Engineer: The target is a DUF7344 domain-containing protein from Halorussus, possibly just one domain of it: MSNTDSDAEMYEWNGGPNLGTMNDSTLNQAFDLLRNQRRRYVLKTLHTEPETVFSVDKIADNVLTHDPEAGDRDSVLVDLHHKILPRLADESIIDFDARTGTVRYRGGELVDDLLVTLTE

The starting antibody Fv, numbered sequentially along each chain, is: VH: QVQLEQSGAEVKKPGSSVKVSCKASGPSVLVYFISWVRQAPGQGLEWMGRIYLLDGTANYAQKFQGRVTFTADKSTATSYMELRSLKSEDTAVYYCARLRPKDGSTVMDVWGLGTTVTVSS VL: DIVMTQSPLSLPVIPGEPASISCRSSQSLLLSDGDNLLDWYLQKPGQSPQLLIYLASKRASGVPDRFSGSGSGTDFTLTISRVEAEDVGVYYCLQNLDDASATFGGGTKLEIK

Co-folded model of the target and the binder:
């Protein structure tokens, strides 16, 4: 267990708009979410595309189009179903119905902060 | 807090074009869409479309497709709405609004004060 | 195109009494997870619109408890339990099934009489 009290206060105090206001637990969540390149492409798709409900197939097509390291479609679908989307659902960023292969984007303040970080 | 500042009133002749600006200020403004909505005198609200400030990607309501163009200048966090081939029925107040996801809906939760555009001979 | 129809067009009310405003859509706004993509906006005299209700029934931040939304599918209602003078204005419903094709209703003018 690392003590990040001094780092956390630095991030809260006059730091960049997003990271400076996060506590240590939220910062760890943000880094974990941002570490995975495919998850970043998925977040961008959910934020920018006009659909209210996404199919996993549409998300996979977007990954295949934009991620140069995507691999084949079946491997992307497995990754989405078992790794990427369940993690986003655990953070309440989406509702994921694995049975129907549908995703509902909920958004939230954490996602807004993540997106700003990705654009800076 | 996010604020939207719109350009001043315009008087235009039929057949001309108008360009209205909407400058976003506040934290993290580039990750938001701007929606454009108009209101003719004594009439209801009419949704025109949306634009992403970061990259300029835009979507237009079908009624306005081909007549309106949205642009964005990310260095100033400003959206522009240009309406071409103006007619008298384009006389309206033109609003911009921040469009963001909220609990699975997408809402216009911050609005500009509106820009009055008058089209007359 | 999804057509949104509001009624009544004008609603005179006595302060302290309830008011109800109806919104009907030409297509269902109900998603498979039970959410309805119907929002309500208020435009007070001389002001820009403001968000009141989203997802048919959720109040936006700072909106008083006297405002409530209900309904599902194609039929929706905004209810004000006790009308106050500051509630005057025009109320609009909005469907946003798709962020690229939102549609407002025609509006309902609430007046004190």
């Amino acid at each position: 267990m690392s003590n990040t009290d001094s780092d956390a206060e630095m991030y809260e105090w006059n730091g960049g708009p997003n990271l400076g206001t996060m506590n240590d637990s939220t910062l760890n969540q943000a880094f974990d979410l941002l570490r995975n390149q495919r998850r970043r492409y998925v977040l961008k798709t959910l934020h920018t595309e006009p659909e209210t409900v996404f199919s996993v197939d549409k998300i996979a097509d977007n990954v295949l189009t934009h991620d140069p390291e995507a691999g084949d479609r079946d491997s992307v679908l497995v990754d989405l179903h078992h790794k990427i989307l369940p993690r986003l659902a655990d953070e309440s960023i989406i509702d994921f119905d694995a049975r129907t292969g549908t995703v509902r984007y909920r958004g939230g303040e954490l996602v807004d902060d993540l997106l700003v970080t990705l654009t800076e | 807090q996010v604020q939207l500042e719109q350009s001043g009133a315009e008087v235009k002749k039929p057949g001309s074009s108008v360009k209205v600006s909407c400058k976003a200020s506040g934290p993290s403004v580039l990750v938001y869409f701007i929606s454009w909505v108009r209101q003719a005198p004594g009439q209801g609200l009419e949704w025109m479309g949306r634009i992403y400030l970061l990259d300029g990607t835009a979507n237009y309501a079908q009624k306005f497709q081909g007549r309106v163009t949205f642009t964005a200048d990310k260095s100033t966090a400003t959206s522009y709405m240009e309406l071409r081939s103006l007619k008298s029925e384009d006389t309206a107040v033109y609003y911009c609004a921040r469009l963001r996801p909220k609990d699975g809906s997408t809402v216009m939760d911050v609005w500009g004060l509106g820009t009055t555009v008058t089209v007359s001979s | 195109d999804i057509v949104m129809t509001q009624s009544p067009l004008s609603l005179p009310v006595i302060p302290g009494e309830p008011a109800s405003i109806s919104c009907r859509s030409s297509q269902s706004l109900l998603l498979s997870d039970g959410d309805n993509l119907l929002d309500w906006y208020l435009q007070k005299p001389g002001q820009s619109p403001q968000l009141l209700i989203y997802l048919a029934s959720k109040r936006a931040s700072g909106v008083p408890d006297r405002f409530s939304g209900s309904g599902s599918g194609t039929d929706f209602t905004l209810t004000i339990s006790r009308v106050e003078a500051e509630d005057v204005g025009v109320y609009y419903c909005l469907q946003n099934l798709d962020d690229a094709s939102a549609t407002f209703g025609g509006g309902t003018k609430l007046e004190i009489k």

Analyst: The structures and binding effects here may be plausible, but all are computed rather than measured.

Engineer: The first candidate is H:G104N/H:S105D, in CDR-H3. What happens?

Analyst: H:G104 makes a backbone hydrogen bond to target R104, which H:S105 only grazes. Predicted affinity falls sharply, and no reliable pose emerges. The pair may disturb the loop's shape, but neither substitution can be blamed separately.

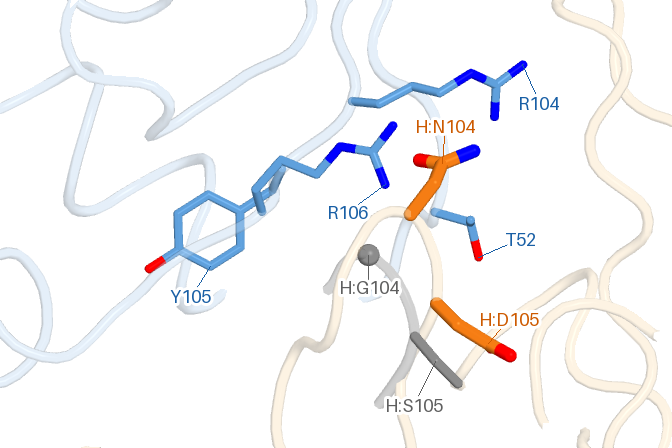
H:G104N/H:S105D by target R104, Y105 and R106, with old side chains gray, new ones orange and target residues blue. These views use one predicted model apiece and draw its polar contacts as dashes; the text goes by what most predictions agree on, which may be fewer bonds.

Engineer: What about H:Y52Q/L:L97I?

Analyst: H:Y52, in CDR-H2, rests against target H47 and T48, while L:L97, in CDR-L3, hydrogen-bonds through its backbone to target T52. This is a much poorer predicted binder, with no dependable placement. Losing the ring could cost packing, or the branched isoleucine could strain its loop.

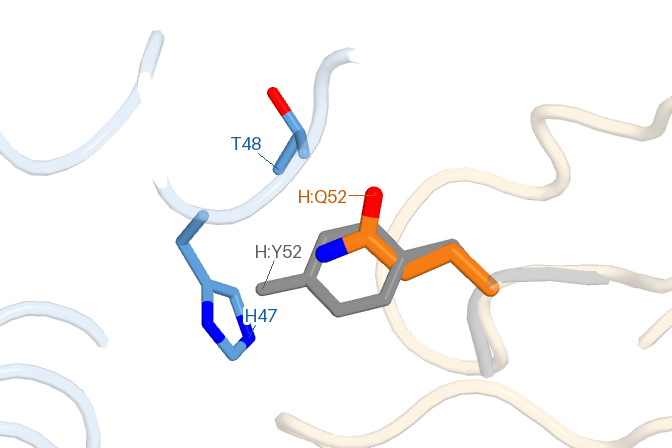
H:Y52Q, overlaid on the reference pose, by target H47 and T48.

Engineer: And H:R50L/L:L31Q?

Analyst: H:R50, in CDR-H2, hydrogen-bonds to the backbone of target T48 and touches P50. L:L31, in CDR-L1, lies against target V53 and R104. The calculation strongly disfavors the pair and settles on no clear pose. Leucine cannot supply arginine's hydrogen bond, and glutamine makes a nonpolar contact polar, so either could be responsible.

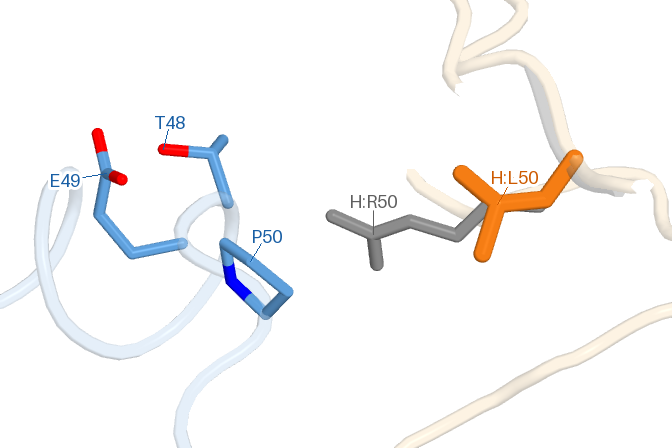
H:R50L, overlaid on the reference pose, by target T48, E49 and P50.

Engineer: How does H:P101Y/L:L37M fare?

Analyst: H:P101, in CDR-H3, contacts target Y105, and L:L37, in CDR-L1, contacts target T52. Predicted affinity rises, so this replaces the starting design as the reference. Both new residues keep those partners, though H:R50 loses its packing on target P50. Tyrosine may offer Y105 more surface, or flexible methionine may fit T52 better.

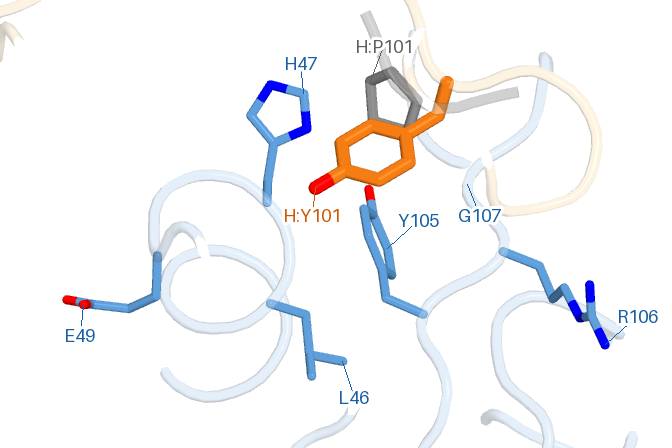
H:P101Y near target L46, H47 and Y105.

Engineer: On that background, what does H:R50W/H:Y52K do?

Analyst: H:R50 still bonds to the target's T48 backbone, and H:Y52 covers H47 and T48. Predicted affinity drops steeply, with no trustworthy pose. A bulky ring replaces a long hydrogen-bond donor while a charge replaces a ring, which probably spoils the fit around T48.

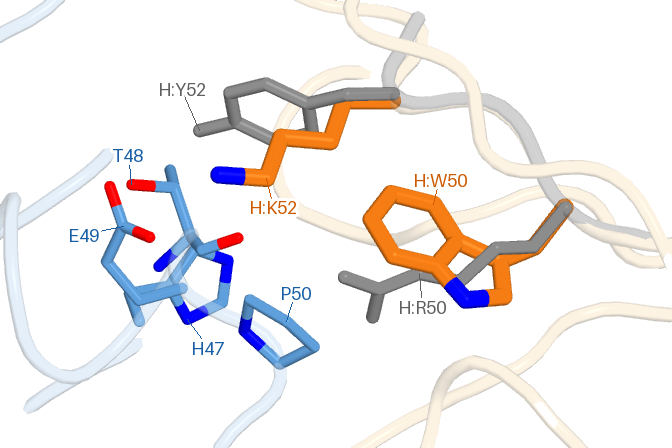
H:R50W/H:Y52K, overlaid on the reference pose, by target H47, T48 and P50.

Engineer: Next is H:G104Y/L:D98N.

Analyst: The backbone of H:G104 bonds to target R104 and R106, and L:D98, in CDR-L3, only brushes target P50 and T52. The calculation favors this candidate, which becomes the reference. H:Y104 keeps the R104 bond and spreads over target D95, R104, Y105 and R106, while L:N98 settles against P50. H:S28 gains a hydrogen bond to target D113, and H:V31 reaches D112. Target R106 loses its backbone hydrogen bonds to CDR-H3 and its salt bridge with L:D33. The ring's broad packing plausibly outweighs those losses, though asparagine may contribute.

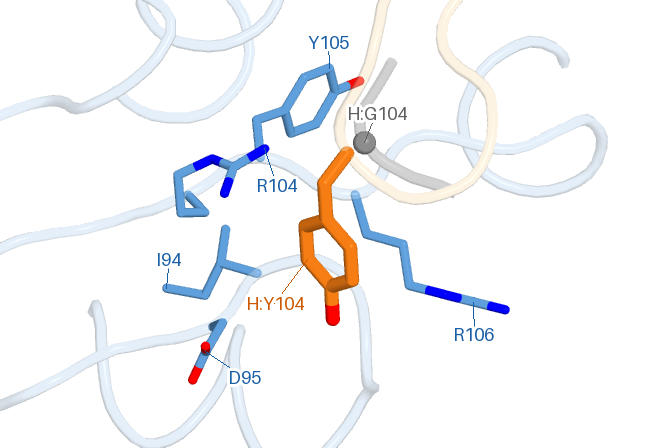
H:G104Y by target D95, R104, Y105 and R106.

Engineer: What about L:N96K alone?

Analyst: L:N96, in CDR-L3, makes only glancing contact with target T52. The candidate is a far poorer predicted binder. Lysine touches T52 just as lightly, and H:D55 even gains a salt bridge with target K44, so the contacts don't explain the result.

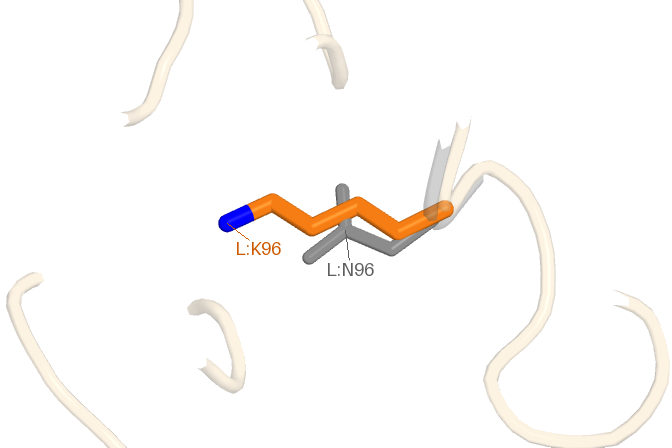
L:N96K, with the old binder overlaid on the new pose and no target residue near enough to draw.

Engineer: And H:Y101D?

Analyst: H:Y101 sits against target Y105. The calculation heavily disfavors the substitution, and the pose becomes uncertain. Proline and tyrosine both offer nonpolar surface here, whereas aspartate likely puts a charge where it is costly to shield from water.

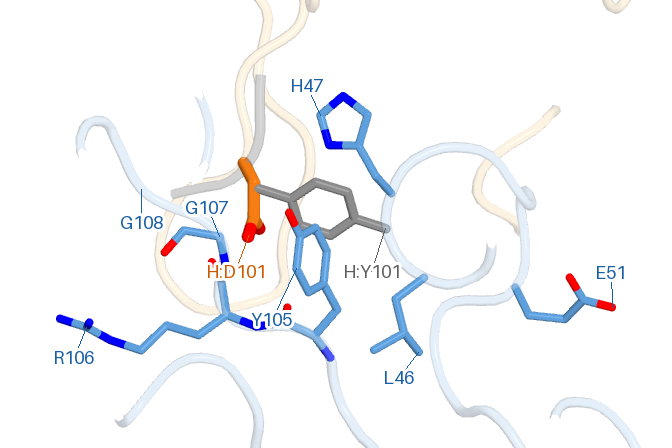
H:Y101D, overlaid on the reference pose, near target H47, E51 and Y105.

Engineer: How does H:S28T/H:Y104G compare?

Analyst: H:S28, in CDR-H1, bonds to target D113, and H:Y104 covers D95 and R104 through R106. Predicted affinity falls, and the reference stays. H:T28 touches target V116 in place of the D113 bond. Glycine restores the earlier bonds to R106 but gives up the ring's packing. That fits a useful role for tyrosine, although the lost D113 bond could also matter.

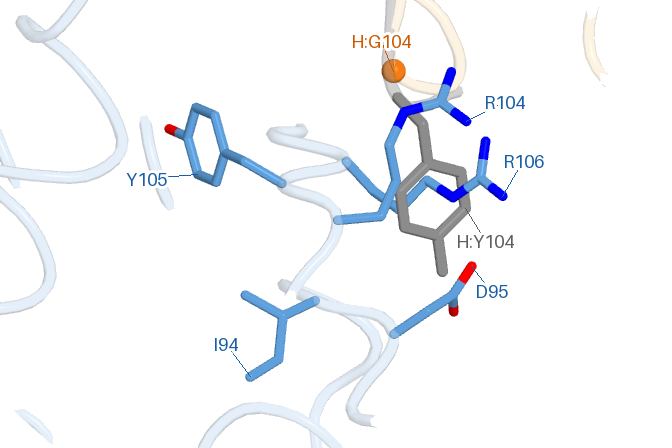
H:Y104G by target D95, R104, Y105 and R106.

Engineer: What comes of H:V31Y/H:Y101W?

Analyst: H:V31, in CDR-H1, makes a backbone hydrogen bond to target H47 and nestles against helix residues D112, L115 and V116. H:Y101 meets target Y105. This is a much poorer predicted binder, without a convincing pose. Both side chains grow, so crowding at either site is plausible.

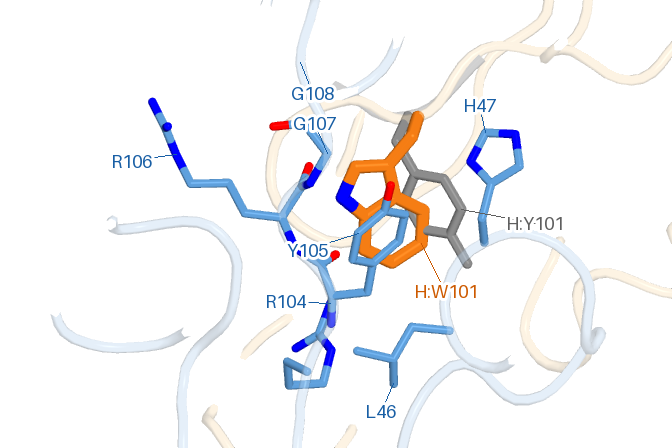
H:Y101W, overlaid on the reference pose, near target H47, Y105 and R106.

Engineer: And H:Y52K/L:N96D?

Analyst: H:Y52 leans on target H47 and T48, while L:N96 skims target T52. Predicted affinity falls a long way, and no placement is reliable. Every replacement of H:Y52 so far is disfavored, suggesting its ring matters, but each comes with another substitution. Here, a charge at L:96 could also be responsible, as with L:N96K.

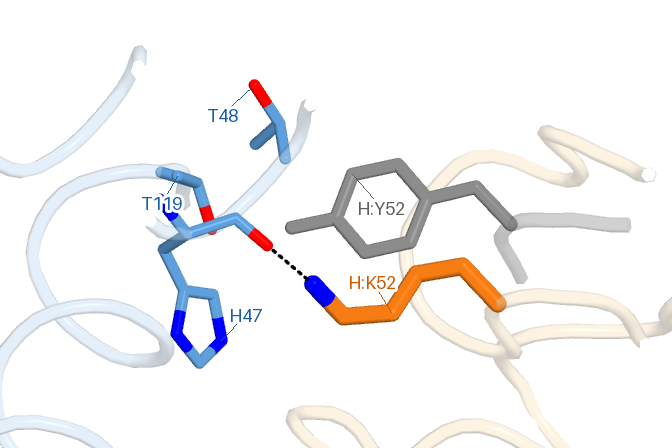
H:Y52K by target H47, T48 and T119.

Engineer: What does H:V31I/L:D99Y do?

Analyst: H:V31 contacts target H47, D112, L115 and V116. L:D99, in CDR-L3, touches target P50 and shares a backbone-to-backbone hydrogen bond with it. Predicted affinity is about unchanged, so neither substitution is kept. Isoleucine preserves valine's contacts, and L:Y99 keeps P50 while adding T52. H:Y101 and H:Y104 gain hydrogen bonds to target H47 and D95 respectively, while H:Y32 loses packing on D112. The added contacts bring no net predicted benefit.

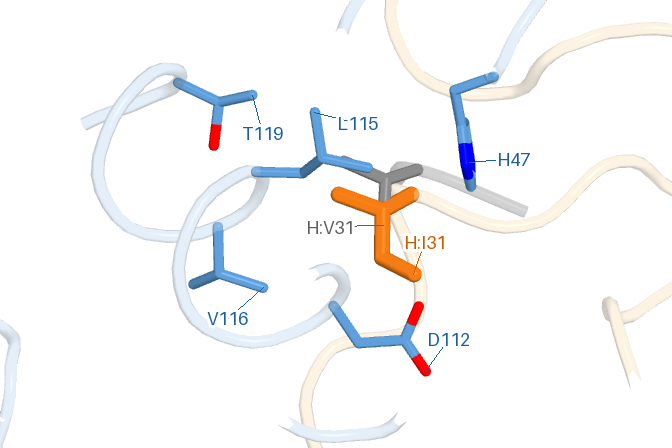
H:V31I by target H47, D112, L115 and V116.

Engineer: What about L:D99A?

Analyst: L:D99 again starts with its backbone bond and packing at target P50. The candidate is a better predicted binder and becomes the reference. Alanine keeps both interactions, so the carboxylate appears dispensable. Removing a charge near target E49 and E51 may help. Tyrosine also removes it without a gain, however, so small size may count too, or H:V31I may mask a benefit in that pair.

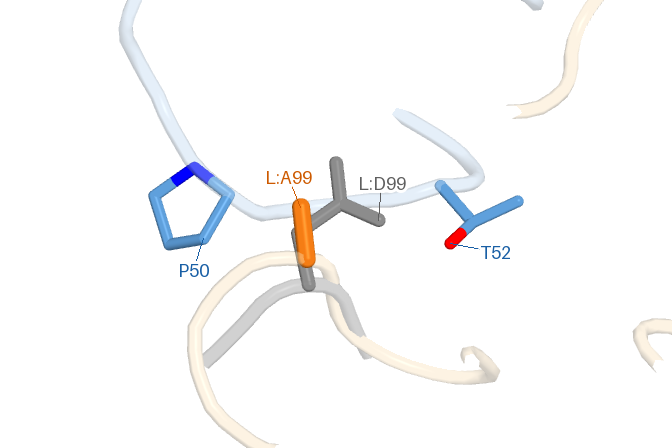
L:D99A by target P50 and T52.

Engineer: And H:S28N?

Analyst: H:S28 hydrogen-bonds to target D113. The calculation is essentially indifferent, and serine stays. Asparagine keeps the bond and adds contact with target V116, suggesting that either polar residue serves here.

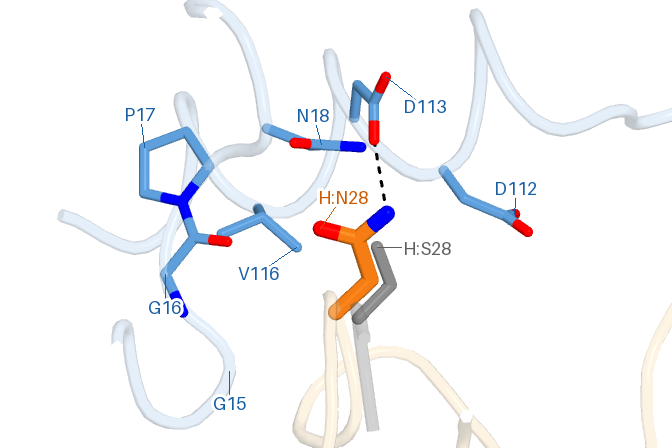
H:S28N by target D112, D113 and V116.

Engineer: Which design is best overall?

Analyst: The one carrying H:P101Y/H:G104Y/L:L37M/L:D98N/L:D99A. It has a confidently modelled interface and is a far better predicted binder than the start: VH: QVQLEQSGAEVKKPGSSVKVSCKASGPSVLVYFISWVRQAPGQGLEWMGRIYLLDGTANYAQKFQGRVTFTADKSTATSYMELRSLKSEDTAVYYCARLRYKDYSTVMDVWGLGTTVTVSS VL: DIVMTQSPLSLPVIPGEPASISCRSSQSLLLSDGDNMLDWYLQKPGQSPQLLIYLASKRASGVPDRFSGSGSGTDFTLTISRVEAEDVGVYYCLQNLNAASATFGGGTKLEIK

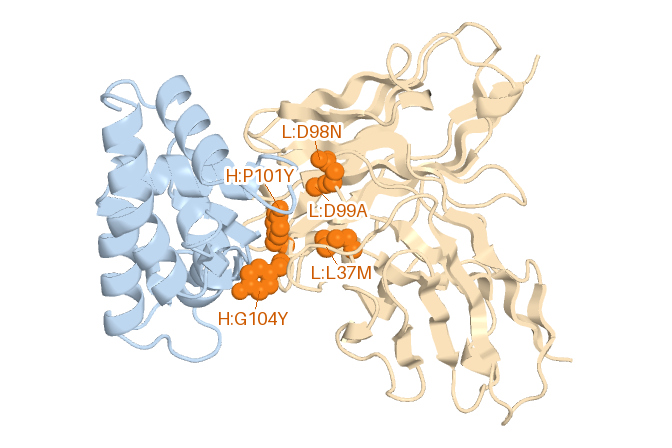
The final complex, with the target pale blue, the binder pale orange and side chains that differ from the start as orange spheres.

Engineer: What does this target want from a binder?

Analyst: The predictions favor tyrosines at H:101 and H:104, packing on the target's R104 to R106 stretch, though both arrive with partner substitutions. Acidic L:D33, L:D35 and H:D103 pair with target R104 and R106, and L:L31 adds nonpolar contact.

Around target H47 and T48, they favor keeping aromatic H:F33 and H:Y52, with H:R50 as a hydrogen-bond donor. At target P50 and T52, they favor CDR-L3 backbone bonds, a small neutral residue at L:99 and nonpolar packing from L:M37. The target's D112 to V116 helix suits a compact aliphatic residue at H:31, a donor at H:28 and a salt bridge from H:R100.

The clearest things to avoid are aspartate at H:101 and lysine at L:96, each strongly disfavored alone. Replacing H:R50 or H:Y52, or enlarging H:31 and H:101 together, also looks risky, though that evidence comes only from paired substitutions.